The target is the ACB domain-containing protein from Ceratodon purpureus.

Target sequence: MGLEDESQKMSPAVVETKEIPDSVNHADKLEEEFQKAVQEAKDIPDSIDHMDKLTLYGLFKTATVGKCNIEDPGMLNITANAKYRAWKLFEGKTKDEAKAEYITKITQIREDL

Starting binder sequence: DDLERKIERFLRLFQRIIEFQQQQRHDDEDDDDDDDDDDDFNWLKFDDNPESLLYYFYFYLLEQLGPNPEITRIYRRLLRRVRRRQ

All structures here are computer models, and every effect on binding is predicted from them rather than measured.

## Step 1: Y55F

Y55, on the binder's second helix, rests against the target's H50, M51 and L54. With phenylalanine in its place, the design is predicted to bind better and becomes the incumbent, the best design so far. F55 keeps the same neighbours, which suggests that this largely nonpolar patch suits the ring and has no need for the hydroxyl.

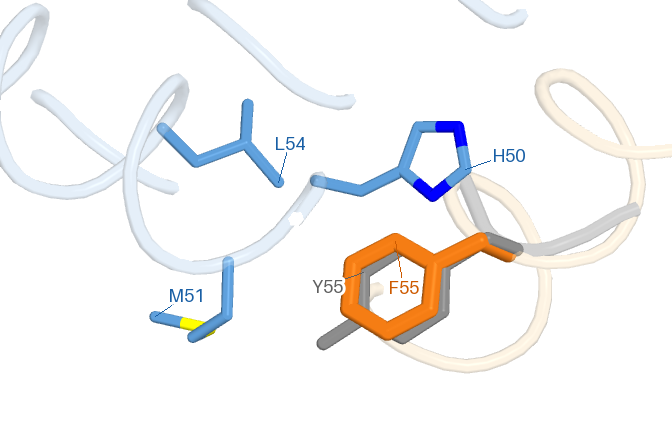
Y55F is shown with the old side chain in gray, the new one in orange, and target residues H50, M51 and L54 in blue. Here and below, any dashes link polar atoms that lie close in one sampled model; some don't hold up in repeat predictions, and the text doesn't count them.

## Step 2: D35E, F59K, E63Q, Q64M

The binder's F59 lies across target M51, L54, A82, R85 and A86, and its E63 forms a salt bridge with R85. Binder D35 and Q64 only graze target N77 and R85, respectively. The variant ranks far worse and is dropped. It has no reliable pose; a charge in the mostly nonpolar site of F59 is a plausible cause, though the substitutions cannot be separated.

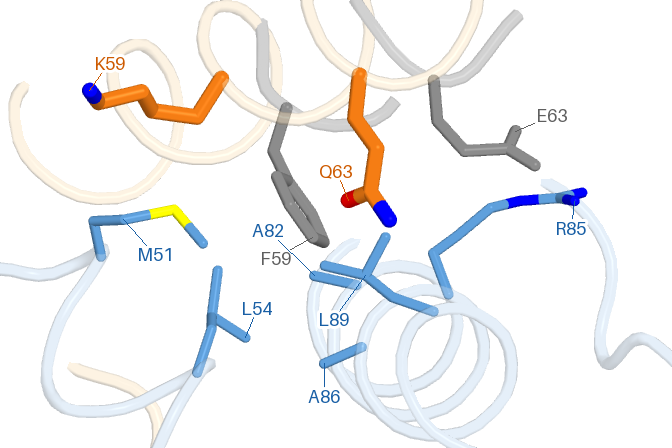
F59K and E63Q are laid onto the earlier design's pose, beside target M51, L54, A82, R85, A86 and L89.

## Step 3: F41E, Y60F

F41, in the binder's loop, touches target L56, Y57 and F60, while binder Y60 meets target M75 and R85. The pair is predicted to boost binding, and both are carried forward. The binder's new F60 keeps the tyrosine's partners, but E41 retains only target F60, and binder L44 and K45 lose contacts with target D46. These thinner contacts do not explain the gain.

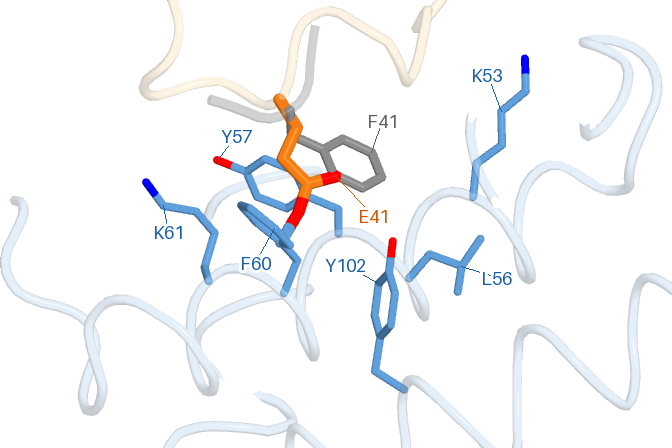
F41E is shown with target K53, L56, Y57, F60, K61 and Y102.

## Step 4: F55Q, E63R

These substitutions replace the binder ring that covers target H50, M51 and L54 and the glutamate paired with target R85. The result underperforms severely in silico, and no dependable pose emerges. Either could be responsible: glutamine gives up a broad nonpolar surface, and arginine brings a like charge close to R85.

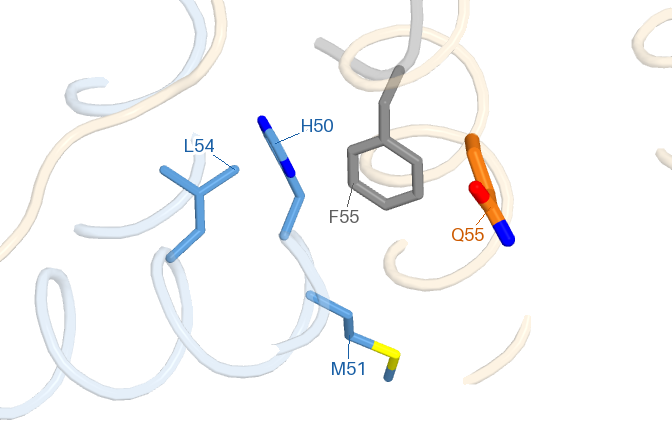
F55Q appears next to target H50, M51 and L54.

## Step 5: Y56F, F60Y

One substitution takes the hydroxyl from binder Y56, which contacts target H50, I78, T79 and A82. The other restores it at binder position 60, beside target M75 and R85. Together they are predicted to be deleterious, so the incumbent stays. F56 trades target I78 for L54, Y60 adds target N81, and binder D39 gains a salt bridge to target K83. The added contacts do not account for the decline, although a preference for phenylalanine at 60 would also fit step 3.

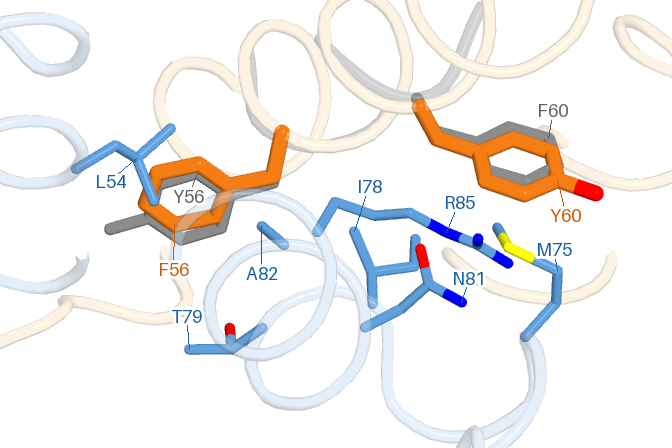
Y56F and F60Y are shown among target L54, M75, I78, T79, N81, A82 and R85.

## Step 6: L53F

L53, on the binder's second helix, leans on target I78. Phenylalanine here is predicted to diminish binding and is not kept. The ring still reaches I78, but binder I17, F46 and E63 lose close contact with target I78, T79 and R85, respectively. The extra bulk probably nudges the surrounding interface out of place.

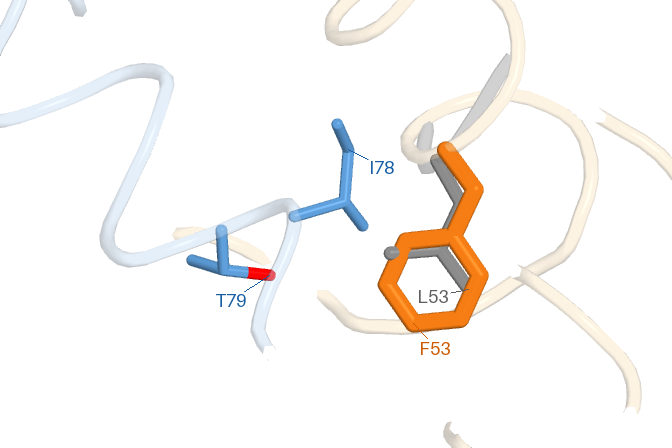
L53F is drawn with target I78 and T79.

## Step 7: E41N, F57Y

In the incumbent, E41 touches target F60, and F57 on the second helix touches target M75. The variant ranks worse and is set aside. Both new residues keep those partners, with N41 adding target Y57 and the binder's Y57 adding target I78. However, binder F14 loses target I78 and binder I17 loses target M75, so the tyrosine may be crowding the first helix.

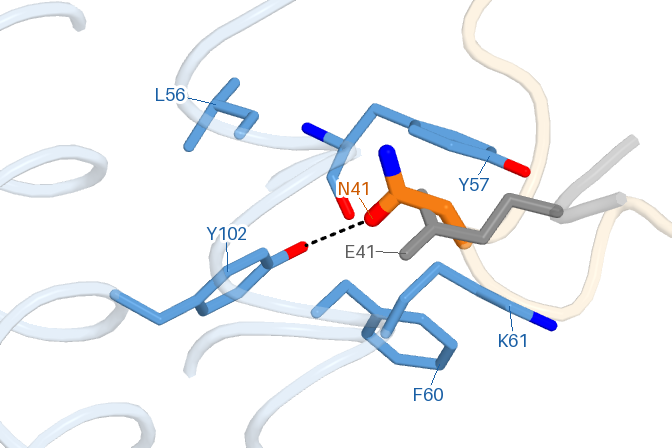
E41N is shown near target L56, Y57, F60, K61 and Y102.

## Step 8: D48V, L53A

The binder's loop residue D48 just brushes target T79, and its L53 sits against target I78. This design is predicted to bind worse than the incumbent. V48 picks up I78, but A53 makes no lasting contact and binder I17 leaves I78. Hydrogen bonds from binder Q21 to the target's L76 backbone and from binder S52 to target H50 also disappear. Taken with step 6, this hints that leucine is about the size position 53 needs, though D48V may contribute.

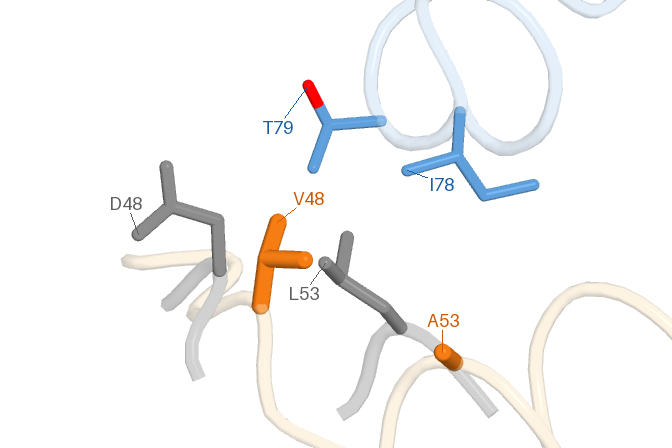
D48V and L53A appear beside target I78 and T79.

## Step 9: D39E, W43L, Y56S, F60W

In the binder's loop, D39 has no regular partner and W43 lies on target A41 and K42. On its second helix, Y56 meets target H50, I78, T79 and A82, and F60 meets target M75 and R85. The combination is predicted to be strongly deleterious and cannot be placed on the target with confidence. Serine may leave a gap and tryptophan may be too large, but neither is tested alone.

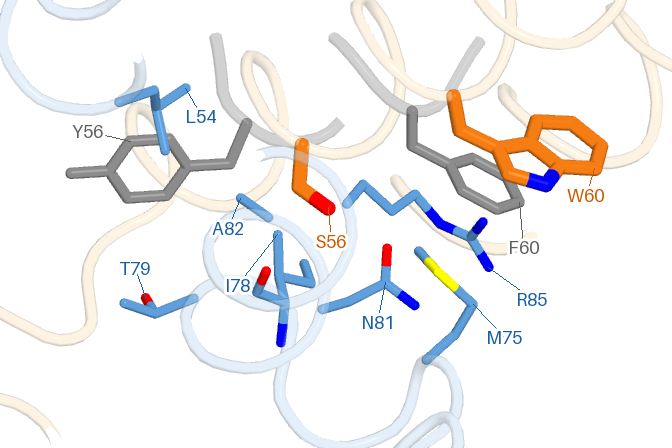
Y56S and F60W are overlaid on the earlier design's pose, with target L54, M75, I78, T79, N81, A82 and R85.

## Step 10: F55L

Leucine replaces the binder's F55, the ring against target H50, M51 and L54. On its own, this substitution ranks far worse, leaving no trustworthy pose. Since leucine is also hydrophobic, the patch seems to need the size or flat face of an aromatic ring.

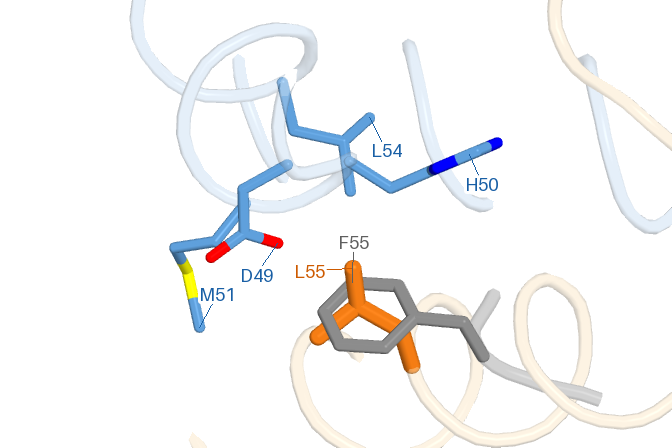
F55L is shown with target D49, H50, M51 and L54.

## Step 11: E63Y

Binder E63 lies along target R85 and pairs with its charge. Tyrosine is predicted to be neutral, and the incumbent keeps its glutamate. Y63 gives up the salt bridge but touches target R85, K88 and L89. The wider contact may offset the lost charge pair, which appears dispensable.

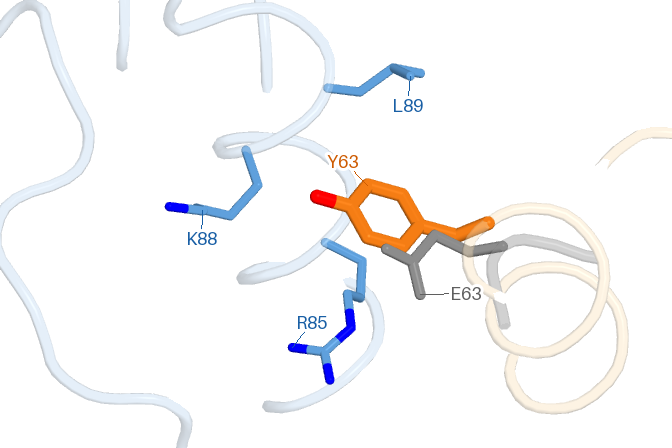
E63Y is drawn alongside target R85, K88 and L89.

## Step 12: F20D, F46H, F59K, F60W

Of these binder phenylalanines, F20 only skims target L76, while F46 nestles among target K53, L54, Y57, T79 and K83. F59 spans target M51, L54, A82, R85 and A86, and F60 adjoins target M75 and R85. The variant is predicted to bind far worse, and its pose is uncertain. It shares F59K with step 2, again casting suspicion on lysine there, though a more polar ring at 46 could also be costly.

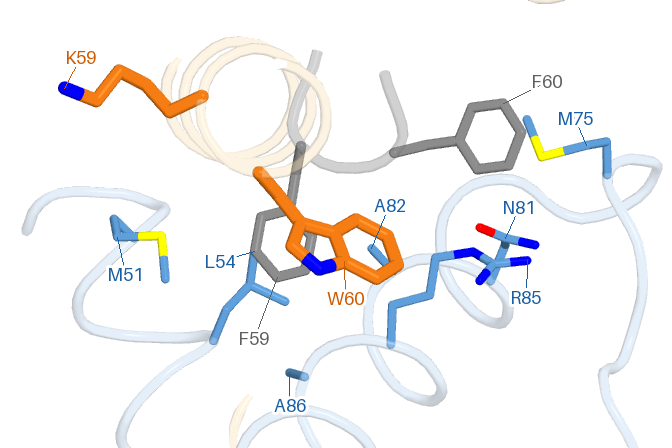
F60W and F59K are placed on the earlier design's pose, near target M51, L54, M75, N81, A82, R85 and A86.

## Step 13: F10Y, D31E, N42A, W43G

Binder F10, D31 and N42 have no consistent contact with the target, whereas W43 rests on target A41 and K42. The new design outperforms the incumbent in silico and replaces it. Y10 and E31 stay off the interface, A42 lightly touches target V38, A41, K42 and Y102, and G43 grazes K42. The tryptophan is evidently expendable. Smaller residues may let the loop settle more easily, but the contacts offer no clear explanation.

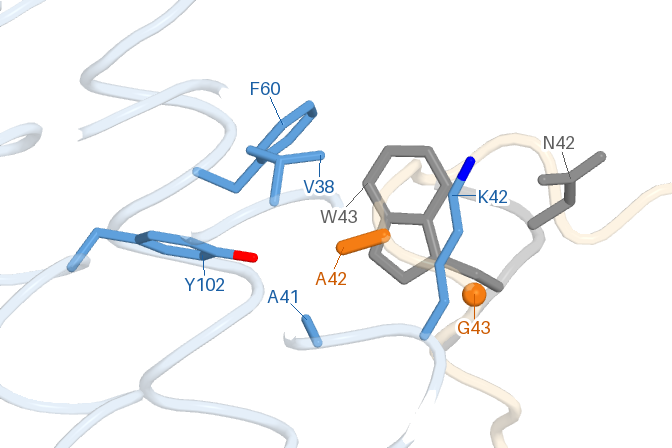
W43G and N42A are shown with target V38, A41, K42, F60 and Y102.

## Step 14: I18K, F57H

I18, on the binder's first helix, has marginal contact with target I78, and binder F57 lies against target M75. The substitutions are predicted to diminish binding and are discarded. K18 finds no steady partner, and H57 shifts from M75 to I78. Binder I17 and L53 lose I78, while target H50 exchanges binder Y56 for E51. More polar residues probably unsettle the hydrophobic cluster around target M75 and I78.

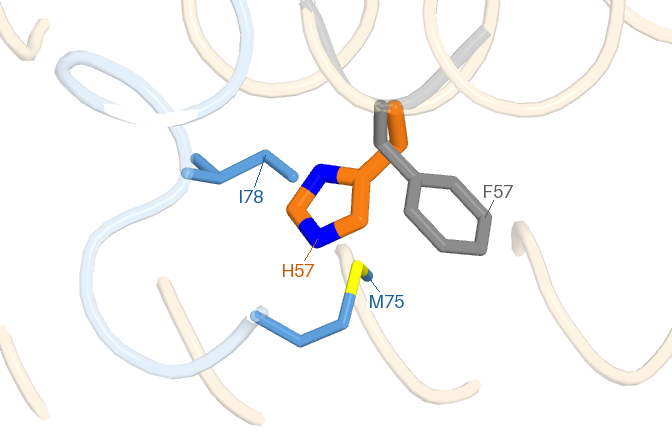
F57H appears with target M75 and I78.

## Step 15: F59N, F60A

Adjacent binder rings are removed: F59 from target M51, L54, A82, R85 and A86, and F60 from target M75 and R85. The design underperforms in silico by a wide margin. N59 scarcely reaches M51, A60 keeps only M75, and binder Y56 loses target T79. The short side chains apparently cannot cover the surface that the rings did.

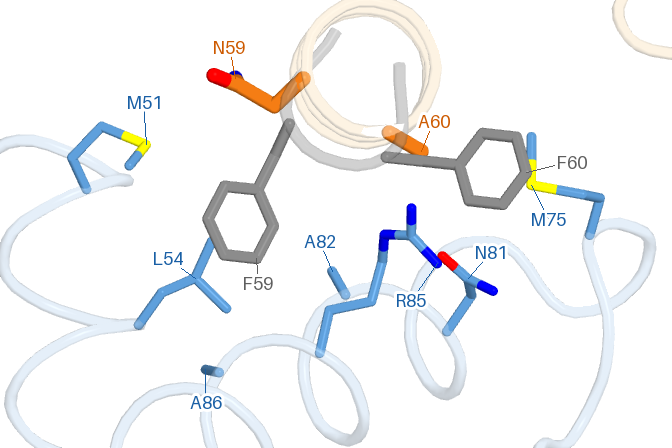
F59N and F60A are shown against target M51, L54, M75, N81, A82, R85 and A86.

## Step 16: K45S, F55L

Binder K45 touches target D46 and makes a backbone hydrogen bond to target K53, while binder F55 covers target H50, M51 and L54. This pair ranks far worse than the incumbent. S45 loses D46 but keeps the hydrogen bond, which needs no particular side chain. L55 holds only H50, and binder F59 comes away from target A82, R85 and A86. Step 10 suggests that F55L is enough to explain the drop, perhaps because the ring helps seat the whole helix.

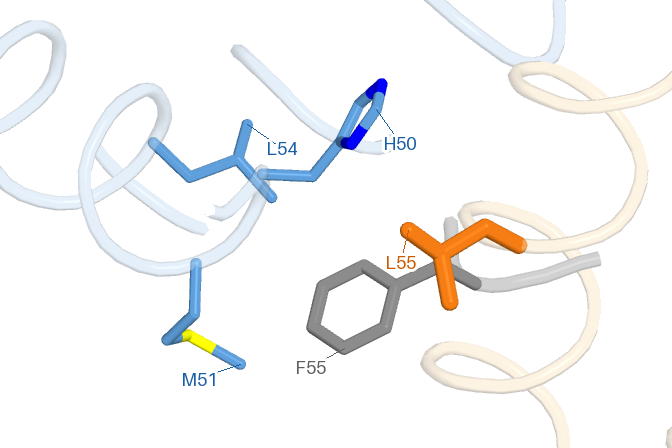
F55L is drawn beside target H50, M51 and L54.

## Step 17: A42Y, Y56L

Binder A42 has only faint contact with target V38, A41, K42 and Y102. Binder Y56 now sits among target H50, L54, I78, T79 and A82. Predicted binding is much worse, and neither substitution is kept. Y42 reaches target F60, and L56 retains every partner except H50. That small loss hardly explains so large a drop; leucine may fill the site less well, or tyrosine may be too bulky for the loop.

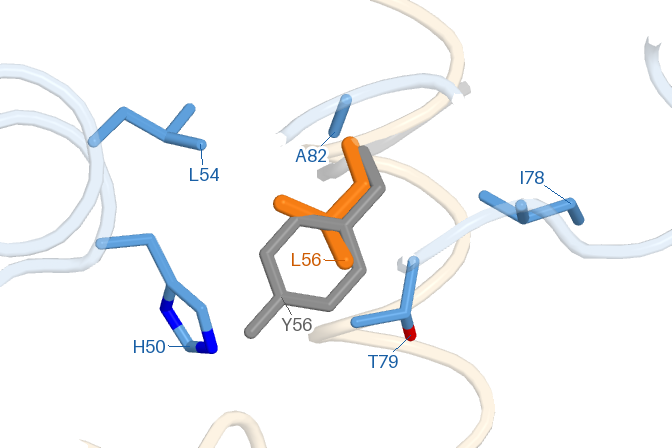
Y56L is shown amid target H50, L54, I78, T79 and A82.

## Step 18: F20R, Q64E

F20, on the binder's first helix, has no stable target contact, and Q64, on its second, only just reaches target R85. The pair is predicted to be beneficial and is carried forward. R20 remains off the interface, while E64 forms a salt bridge with R85 and binder E63 stops lying against that arginine. The new charge pair is the likeliest reason, although F20R cannot be excluded.

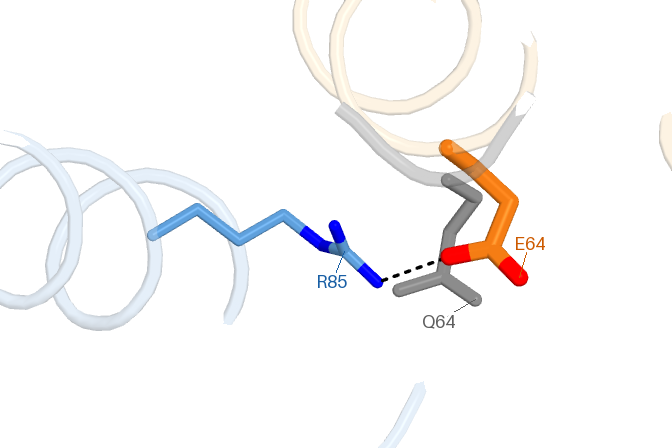
Q64E is shown with target R85.

## The final design

The design from step 18 is the best overall. It carries F10Y, F20R, D31E, F41E, N42A, W43G, Y55F, Y60F and Q64E, ranks far better than the start, and has a confidently modelled interface.

Final binder sequence: DDLERKIERYLRLFQRIIERQQQQRHDDEDEDDDDDDDDDEAGLKFDDNPESLLFYFYFFLLEELGPNPEITRIYRRLLRRVRRRQ

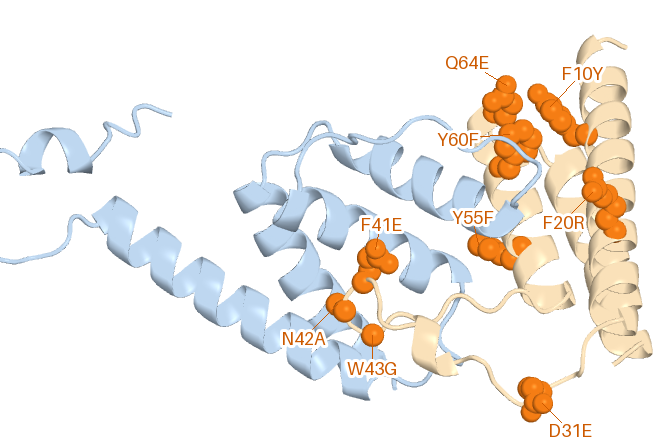
The final complex is shown with the target in pale blue, the binder in pale orange, and side chains that differ from the start as orange spheres.

## What this target wants from a binder

The predictions favor an aromatic face on the binder's second helix. F55 covers target H50, M51 and L54; Y56 meets target H50, L54, T79 and A82; F59 spans target M51, L54, A82, R85 and A86; and F60 lies on target M75 and R85. The evidence is clearest at 55, where phenylalanine outranks tyrosine and leucine falls far behind. The other rings are only changed in combination.

Around target M75 and I78, the models favor a snug hydrophobic cluster of binder L13, F14, I17, L53 and F57. They also favor a design with glutamate at 64 facing target R85, while position 63 accepts glutamate or tyrosine. In the binder's loop, L44 and F46 lie against target Y57 and its neighbours and the K45 backbone bonds to target K53, but large rings at 41 and 43 appear unnecessary.

The predictions argue against smaller or polar replacements for the rings at binder positions 55, 56 and 59, against resizing L53, and against adding polarity at 57. Extra contacts alone are a poor guide, since several variants gain some and still rank worse.